# Side-chain substitutions in an antibody Fv designed against a Microgenomates toxin

The target was a toxin from the Microgenomates group: MKPVRFSEEKNAWLKVNRGIDFEEISKSIKKGKIVKVINHPNKKRYPKQRMFLVNSRNYIFIVPFIEESEYIFLKTIYPSRKYTKQYLKVRRILK

The starting binder was an antibody Fv: VH: EVQLVQSGAEVKKPGASVKVSCKASGYTLTSREMHWVRQAPGQGLEWIGGIPPNKSIAFYRRKFQGRVTMTADTSTSTVYMELSSLRSEDTAVYYCARYTYGDGGLKYYWGQGTLVTVSS VL: DVQVTQSPSSLSASVGDRVTITCRSSQSGDDFLQQFLYSWYLHKPGKAPQLLIYEGSYLFSGVPDRFSGSGSGTDFTLTISSLQPEDFATYYCQQSETDPWTFGQGTKVEIK

Backbone model:
């Protein structure tokens, strides 16, 4: 897979605002944790974007990206309860 | 079990500063971000800002920019929020909160709240 | 800033009633992904806020299923299908799609 790139400013924002960052996502991708690759559903506005569904911490994150000739650029990260329920088996956790 | 324990109530005069602490127990603070939210009497909840676990750049709501500083001490699993140039409208209960996605769900923790009273 | 406006500001209802609270955002969520980073909280005096619903419609662990969330775009709804005495509280919606996170002004639910 091509090298992964991302905005450092967006990465800092994601750490605070969504509790996940591109560094963690990139590690999960390198470990083979991409569950699925799908097209961005808004092809008119985002015709070049696809989305990784990435398992990190036993939760699915949606990661929109653009593939360029020499690298993959990650745009953002969304946590997804929908895809977590669809693709992952939820384990009981004693707290 | 993860608990967020905040410092006790404070009474301050206008123009002073207050520093509220939030200590995580039962879990290491360094793995996830911390948020601060307040509620003034008769008002709704208001997000103040957040600090990421590695003590990089904190993010503050614009109205607090320049008056708020958030810091973290990973050795004690404690996050601090300092609010300066206090005004009477800063009287509120201040909460720390954190979120963790993982293990098939969302974990969600709030501190017990710290009353800060700014009296003229 | 994304503004989040709740309706109504307050209401009175009897035990067993169906209660609906709405939340309108000044900025649309991502309708194409059906992923809305909107949450509903319950807040009682002297206690920390309690999360009820996250991502628009998903029930937080341990929350009774009489609570449900729905909506898309700019309009989100919290429904209590059969109001219980412990449900009197102030309810807040909150967006976390972009900074700053913003809360609605609150809806106070009083039991008749």
């Amino acid at each position: 897979m091509k090298p992964v790139r991302f905005s450092e400013e967006k990465n800092a924002w994601l750490k605070v605002n969504r509790g996940i960052d591109f560094e963690e996502i990139s590690k999960s991708i390198k470990k083979g944790k991409i569950v699925k690759v799908i097209n961005h559903p808004n092809k008119k506005r985002y015709p070049k974007q696809r989305m990784f569904l990435v398992n990190s911490r036993n939760y699915i994150f949606i990661v929109p990206f653009i593939e360029e000739s020499e690298y993959i650029f990650l745009k953002t990260i969304y946590p997804s309860r929908k895809y977590t329920k669809q693709y992952l088996k939820v384990r009981r956790i004693l707290k | 079990e993860v608990q967020l324990v905040q410092s006790g109530a404070e009474v301050k005069k206008p123009g002073a500063s207050v520093k509220v602490s939030c200590k995580a127990s039962g879990y290491t603070l360094t793995s996830r971000e911390m948020h601060w939210v307040r509620q003034a009497p008769g008002q709704g909840l208001e997000w103040i800002g957040g600090i990421p676990p590695n003590k990089s750049i904190a993010f503050y709501r614009r109205k607090f920019q320049g008056r708020v500083t958030m810091t973290a001490d990973t050795s004690t699993s404690t996050v601090y929020m300092e609010l300066s140039s206090l005004r009477s409208e800063d009287t509120a209960v201040y909460y720390c909160a954190r979120y963790t996605y993982g293990d098939g769900g969302l974990k969600y923790y709030w501190g017990q709240g710290t009353l800060v009273t700014v009296s003229s | 800033d994304v503004q989040v406006t709740q309706s109504p500001s307050s209401l009175s209802a009897s035990v067993g009633d169906r209660v609906t609270i709405t939340c309108r955002s000044s900025q649309s969520g991502d309708d194409f992904l059906q992923q809305f980073l909107y949450s509903w909280y319950l807040h009682k005096p002297g206690k920390a806020p309690q999360l009820l619903i996250y991502e628009g419609s998903y029930l937080f662990s341990g929350v009774p299923d009489r609570f449900s969330g729905s909506g898309s775009g700019t309009d989100f709804t919290l429904t209590i299908s059969s109001l219980q005495p412990e449900d009197f509280a102030t309810y807040y919606c909150q967006q976390s799609e972009t900074d700053p996170w913003t809360f609605g002004q609150g809806t106070k639910v009083e039991i008749k």

Numbering runs sequentially along each chain, not by an antibody scheme. All structures and effects on binding described here came from a prediction model, and none from the bench.

The site had a helical stretch, target A12 to R18, which faced heavy-chain H35, P52 and F59 and light-chain CDR-L3. Heavy-chain CDR-H3 made backbone hydrogen bonds with the target loop at R57 and N58. Light-chain CDR-L1 reached target P41 and Y78, while CDR-L2 lay against a basic helical patch of target R81, K82 and K85.

Each step made one substitution in the parent, meaning the best design up to that point, and was judged against it.

## Step 1: heavy-chain K to V at position 107

Heavy-chain K107, in CDR-H3, had no stable contact with the target. With valine there, predicted binding was far weaker, and the parent stayed. The model could not place the variant reliably, so contacts offer no explanation. Possibly a β-branched residue disturbed the shape of the loop.

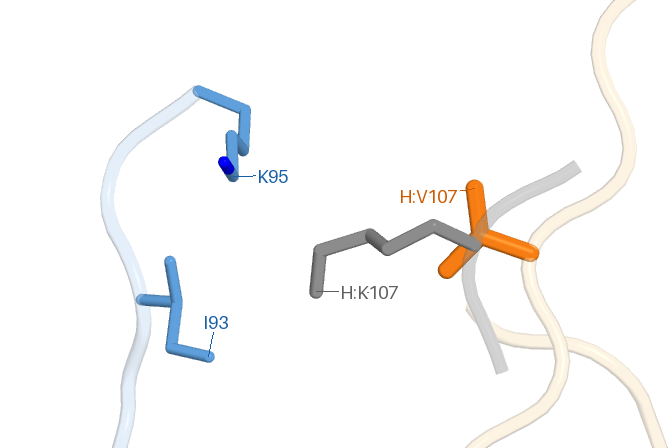
Heavy-chain K to V at position 107, overlaid on the parent's pose, with the old side chain gray, the new one orange, and target I93 and K95 blue. The close-ups each come from a single predicted structure, whose polar contacts are dashed; some don't hold up in repeat predictions, and the text doesn't count them.

## Step 2: heavy-chain G to L at position 102

Heavy-chain G102, also in CDR-H3, grazed target R57 and Y59. Leucine left computed binding about level and was not kept. It only brushed target R57. Hydrogen bonds appeared from heavy-chain T100 to target R57 and from the light-chain S96 backbone to target R18, while light-chain D99 lost its bond to target W13. The extra bulk apparently fitted but found little to bury itself against.

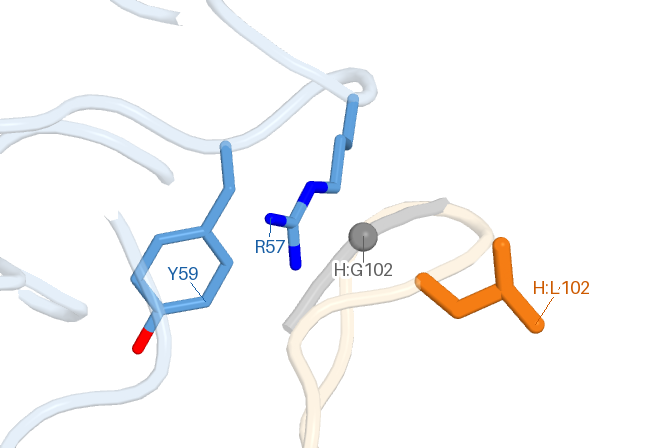
Heavy-chain G to L at position 102, with target R57 and Y59.

## Step 3: light-chain Q to W at position 35

In CDR-L1, light-chain Q35 made no consistent target contact at this stage. The calculation disfavored tryptophan, and glutamine remained. No dependable complex emerged; the rigid indole may have been hard to accommodate where a flexible amide had been.

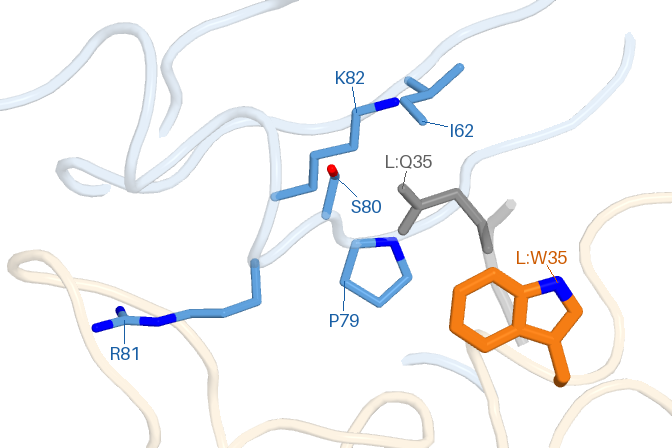
Light-chain Q to W at position 35, overlaid on the parent's pose, with target I62 and P79 to K82.

## Step 4: light-chain F to L at position 32

Light-chain F32, in CDR-L1, rested against target P41. The leucine variant was less likely to bind, by the model, and was dropped. Its placement was uncertain. Aromatic rings stack well on proline, so the flat face of phenylalanine probably offered something that hydrophobicity alone could not.

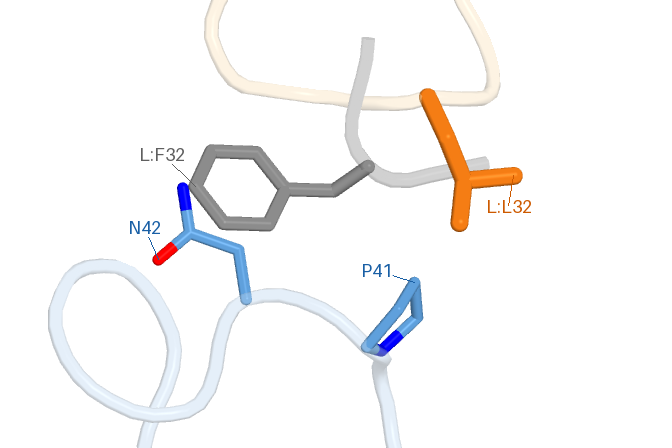
Light-chain F to L at position 32, with target P41 and N42.

## Step 5: heavy-chain G to F at position 50

Heavy-chain G50, in CDR-H2, lay just within reach of target V16. Computed binding went down with phenylalanine, leaving the parent unchanged. The model settled on no clear arrangement, but a ring here could plausibly crowd the heavy-chain residues surrounding target V16.

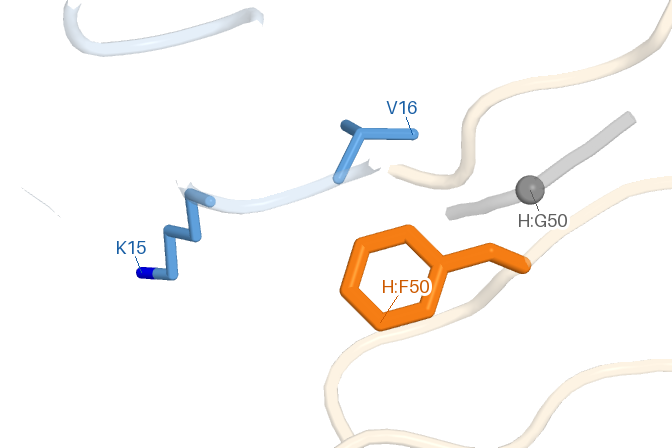
Heavy-chain G to F at position 50, with target K15 and V16.

## Step 6: heavy-chain N to W at position 54

Further along CDR-H2, heavy-chain N54 had no lasting hold on the target. Tryptophan gave weaker predicted binding and was set aside. Without a trustworthy pose the cause is unclear, although asparagine often suits tight turns that other residues strain.

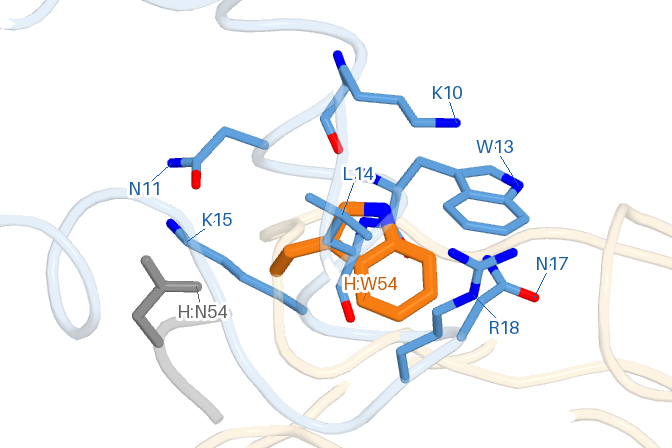
Heavy-chain N to W at position 54, overlaid on the parent's pose, with target residues including N11, L14 and K15.

## Step 7: light-chain Y to M at position 54

Light-chain Y54, a framework residue, lay against target R81. Methionine was disfavored by the calculation, so tyrosine stayed. The variant could not be positioned with confidence. An aromatic ring can pair with arginine through a cation–π interaction, and methionine was probably a poor stand-in.

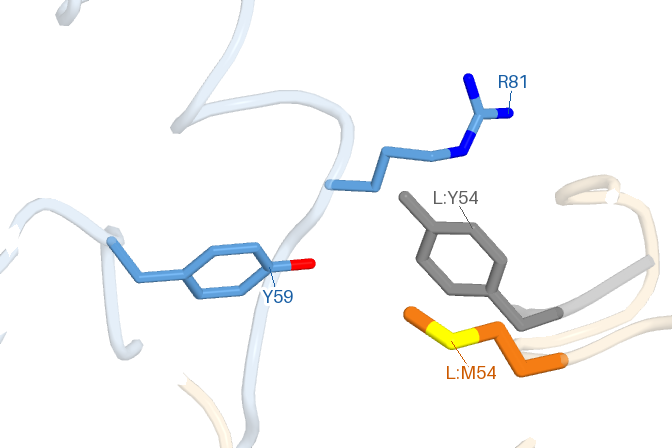
Light-chain Y to M at position 54, with target Y59 and R81.

## Step 8: light-chain D to V at position 30

Light-chain D30, in CDR-L1, had no regular partner on the target. Changing it to valine lowered computed binding, and the parent stood. There was no reliable geometry to explain why. Aspartate may have supported the loop's conformation or supplied long-range attraction to this basic target.

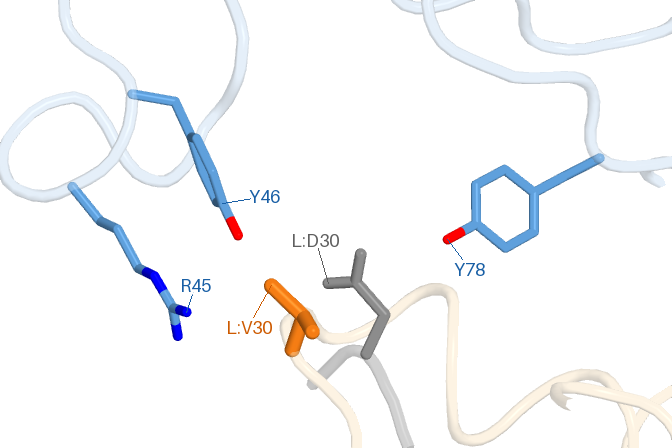
Light-chain D to V at position 30, overlaid on the parent's pose, with target R45, Y46 and Y78.

## Step 9: heavy-chain Y to V at position 101

Heavy-chain Y101, in CDR-H3, nestled against target Y59 and P79, and its backbone hydrogen-bonded to target R57. Valine made the Fv much less likely to bind, by the model, and was discarded. No well-defined complex remained. A short, branched side chain presumably could not span the surface that the ring had covered.

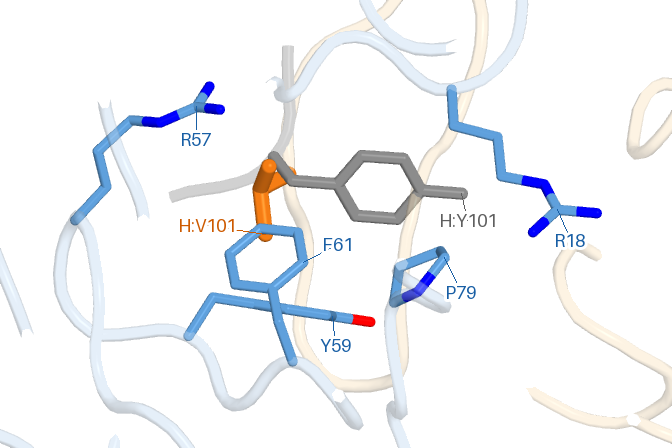
Heavy-chain Y to V at position 101, overlaid on the parent's pose, with target R18, R57, Y59, F61 and P79.

## Step 10: light-chain Y to H at position 58

In CDR-L2, light-chain Y58 lay across target R81, K82 and K85. Computed binding fell sharply with histidine, and tyrosine was retained. The variant's pose was unresolved. The smaller, more polar imidazole was probably a worse partner for three long, positively charged side chains.

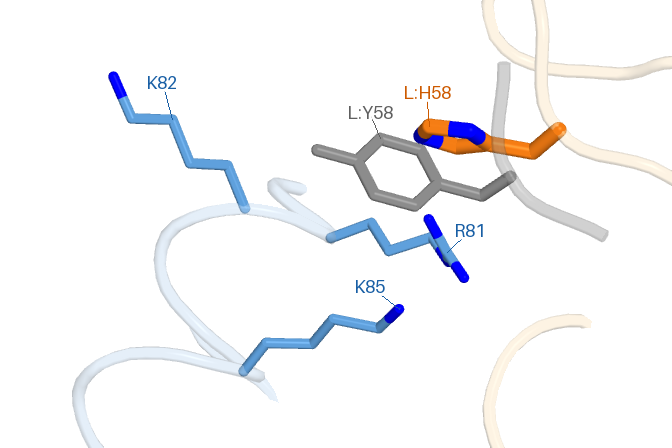
Light-chain Y to H at position 58, with target R81, K82 and K85.

## Step 11: heavy-chain E to T at position 33

Heavy-chain E33, in CDR-H1, made only glancing contact with target K15, V16 and G19. Predicted binding was stronger with threonine, and this variant became the parent.

Threonine hydrogen-bonded to the backbone of target K15 and packed against target V16, and heavy-chain Y99 gained a bond to the target N17 backbone. In exchange, heavy-chain H35 lost its packing on target V16, light-chain D99 its packing on target W13, and light-chain W101 its bond to target N17. The end of a helix exposes backbone carbonyls, which a hydroxyl can satisfy and a carboxylate cannot. That, with a methyl group for packing, probably explains the preference.

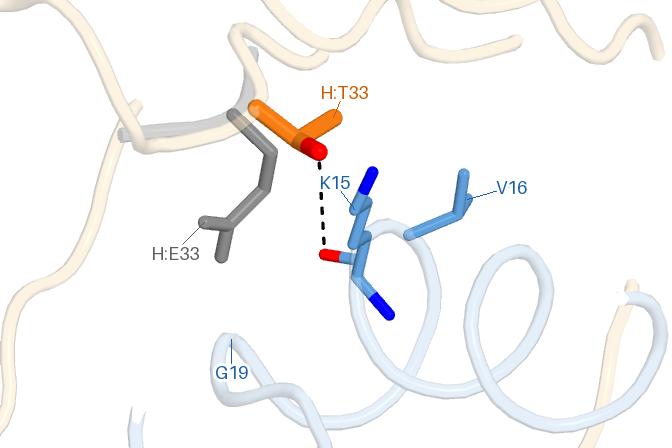
Heavy-chain E to T at position 33, with target K15, V16 and G19.

## Step 12: heavy-chain G to E at position 105

Heavy-chain G105, in CDR-H3, skimmed target Y59 and R81. The calculation favored glutamate, which was carried forward. It touched the same residues just as lightly, so direct contacts do not account for the gain. A negative charge near target R81 may have helped electrostatically, or replacing glycine may have steadied the loop.

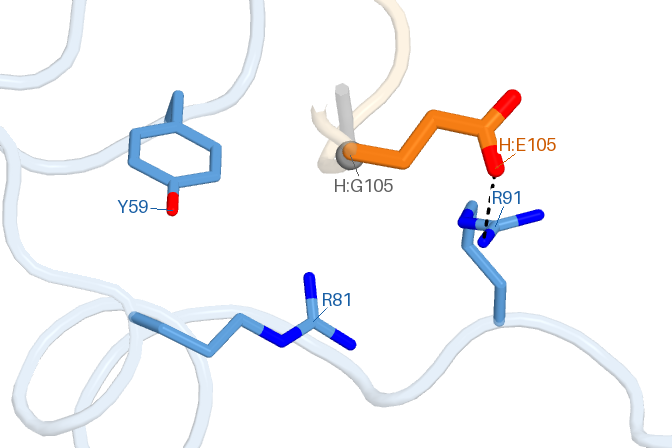
Heavy-chain G to E at position 105, with target Y59, R81 and R91.

## Step 13: light-chain D to M at position 99

Light-chain D99, in CDR-L3, had originally touched target W13 but had no persistent contact in the current parent. With methionine, computed binding went up, giving a new parent.

Methionine lay along target W13, V16 and N17, and its backbone hydrogen-bonded to that asparagine. Light-chain CDR-L1 contacts shifted too: F32 picked up target N42, L33 traded target I62 for P41, Q35 gained target I62, and F36 lost target I62 and S80. A flexible nonpolar side chain likely suited the exposed tryptophan and valine of the target helix better than a short acid did.

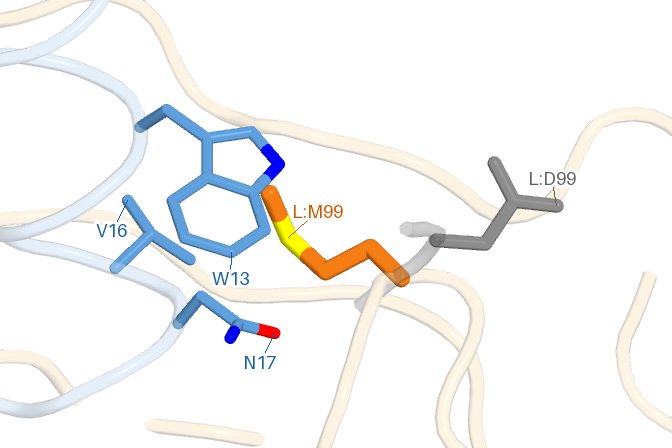
Light-chain D to M at position 99, with target W13, V16 and N17.

## Step 14: heavy-chain I to W at position 57

Heavy-chain I57, in CDR-H2, was in marginal contact with target V16. Tryptophan weakened predicted binding and was not adopted. The indole reached target A12, but across the interface light-chain Q35 lost its hydrogen bond to the target P79 backbone. Accommodating the ring may have shifted the whole Fv, at a cost greater than the local gain.

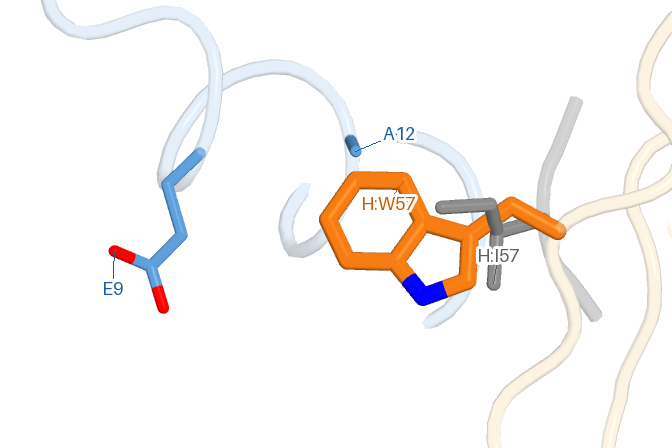
Heavy-chain I to W at position 57, with target E9 and A12.

## Step 15: heavy-chain R to W at position 32

Heavy-chain R32, in CDR-H1, held its positive charge near that of target R57. Predicted binding was essentially unchanged with tryptophan, so arginine stayed. The new residue found no steady partner, and light-chain M99 lost its backbone bond to target N17. Either the repulsion was mild, or relieving it was offset by that loss.

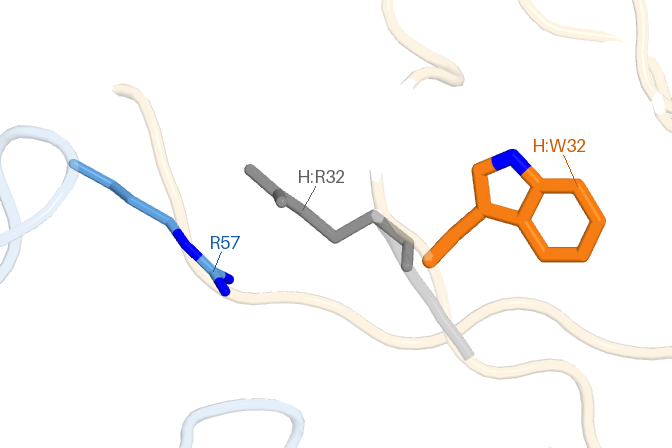
Heavy-chain R to W at position 32, with target R57.

## Step 16: heavy-chain G to V at position 50

Heavy-chain G50 still sat at the fringe of target V16. By the model, the valine variant was less likely to bind, and glycine was kept. Valine made no better contact itself. Meanwhile heavy-chain T33 lost its bond to the target K15 backbone, and heavy-chain H35 lost both its bond and its packing with target V16. Taken with the phenylalanine result, this suggests that bulk here displaces useful neighbors.

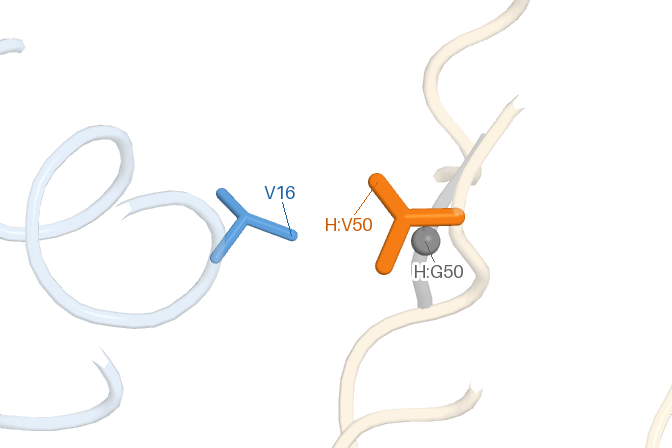
Heavy-chain G to V at position 50, with target V16.

## Step 17: light-chain T to V at position 98

Light-chain T98, in CDR-L3, lightly touched target W13 and N17. The calculation had no clear preference between it and valine, and the parent remained. Valine did pack against target W13, but exchanging a hydroxyl for a methyl on the same branched shape seemed to matter little.

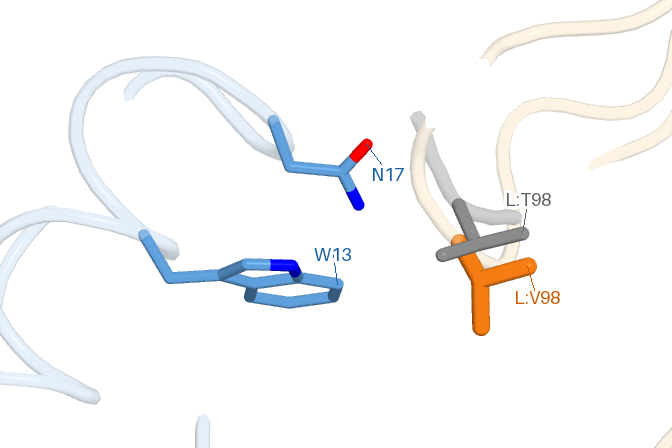
Light-chain T to V at position 98, with target W13 and N17.

## Step 18: heavy-chain Y to T at position 101

In this parent, heavy-chain Y101 packed against target Y59, F61 and P79. Computed binding dropped with threonine, and tyrosine was retained. Threonine bonded to target R57 through both backbone and side chain and still met target F61, but no longer covered target Y59 or P79. As with valine, losing the ring was the likely cost, and the new hydrogen bonds did not appear to repay it.

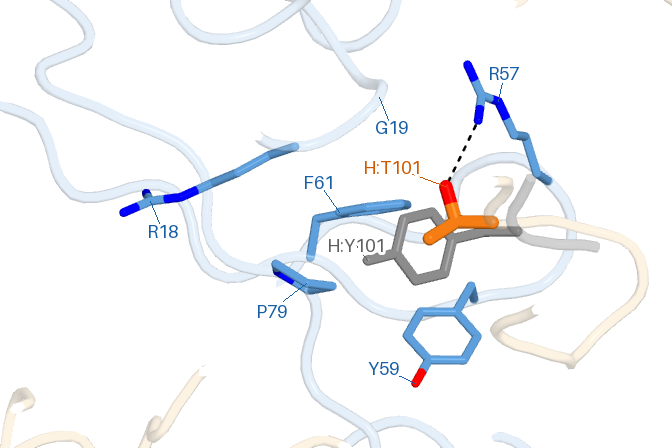
Heavy-chain Y to T at position 101, with target residues including R57, Y59, F61 and P79.

## The final design

The best design came from step 13 and combined heavy-chain E to T at position 33, heavy-chain G to E at position 105 and light-chain D to M at position 99. Its predicted binding was far stronger than the starting Fv's, although confidence in the modelled interface was only moderate.

Final sequence: VH: EVQLVQSGAEVKKPGASVKVSCKASGYTLTSRTMHWVRQAPGQGLEWIGGIPPNKSIAFYRRKFQGRVTMTADTSTSTVYMELSSLRSEDTAVYYCARYTYGDGELKYYWGQGTLVTVSS VL: DVQVTQSPSSLSASVGDRVTITCRSSQSGDDFLQQFLYSWYLHKPGKAPQLLIYEGSYLFSGVPDRFSGSGSGTDFTLTISSLQPEDFATYYCQQSETMPWTFGQGTKVEIK

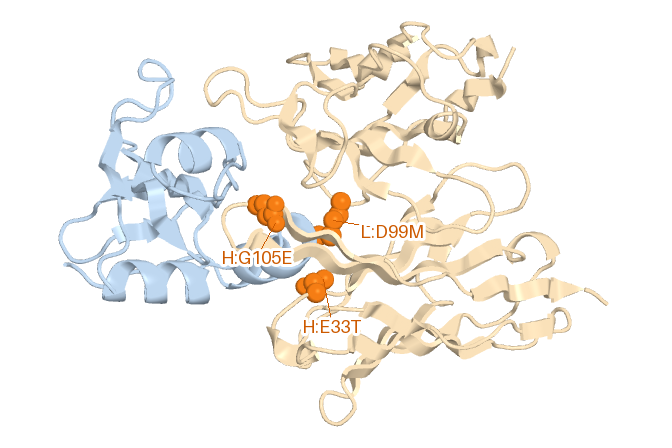
The whole final complex, with the target pale blue, the binder pale orange, and side chains that differ from the start as orange spheres.

## What this target wants from a binder

At the target helix from A12 to R18, the predictions favored nonpolar packing together with hydrogen bonds to the backbone. That meant a small hydroxyl-bearing residue at heavy-chain position 33 and a flexible hydrophobic one at light-chain position 99, each in place of an acid. Heavy-chain H35, P52, F59 and Y99 and light-chain W101 completed this surface. Heavy-chain position 50 did best as glycine.

Elsewhere they favored aromatic rings: heavy-chain Y101 against target Y59, F61 and P79, light-chain F32 against target P41, and light-chain Y54 and Y58 against the basic patch around target R81. Every replacement tried at these positions weakened predicted binding. Glutamate was preferred to glycine at heavy-chain position 105, near the same patch, for reasons that remain uncertain.

The predictions argued against adding tryptophan at heavy-chain positions 54 and 57 or light-chain position 35. They also argued against valine in place of heavy-chain K107 or light-chain D30, so a residue without steady target contacts should not be assumed free to change.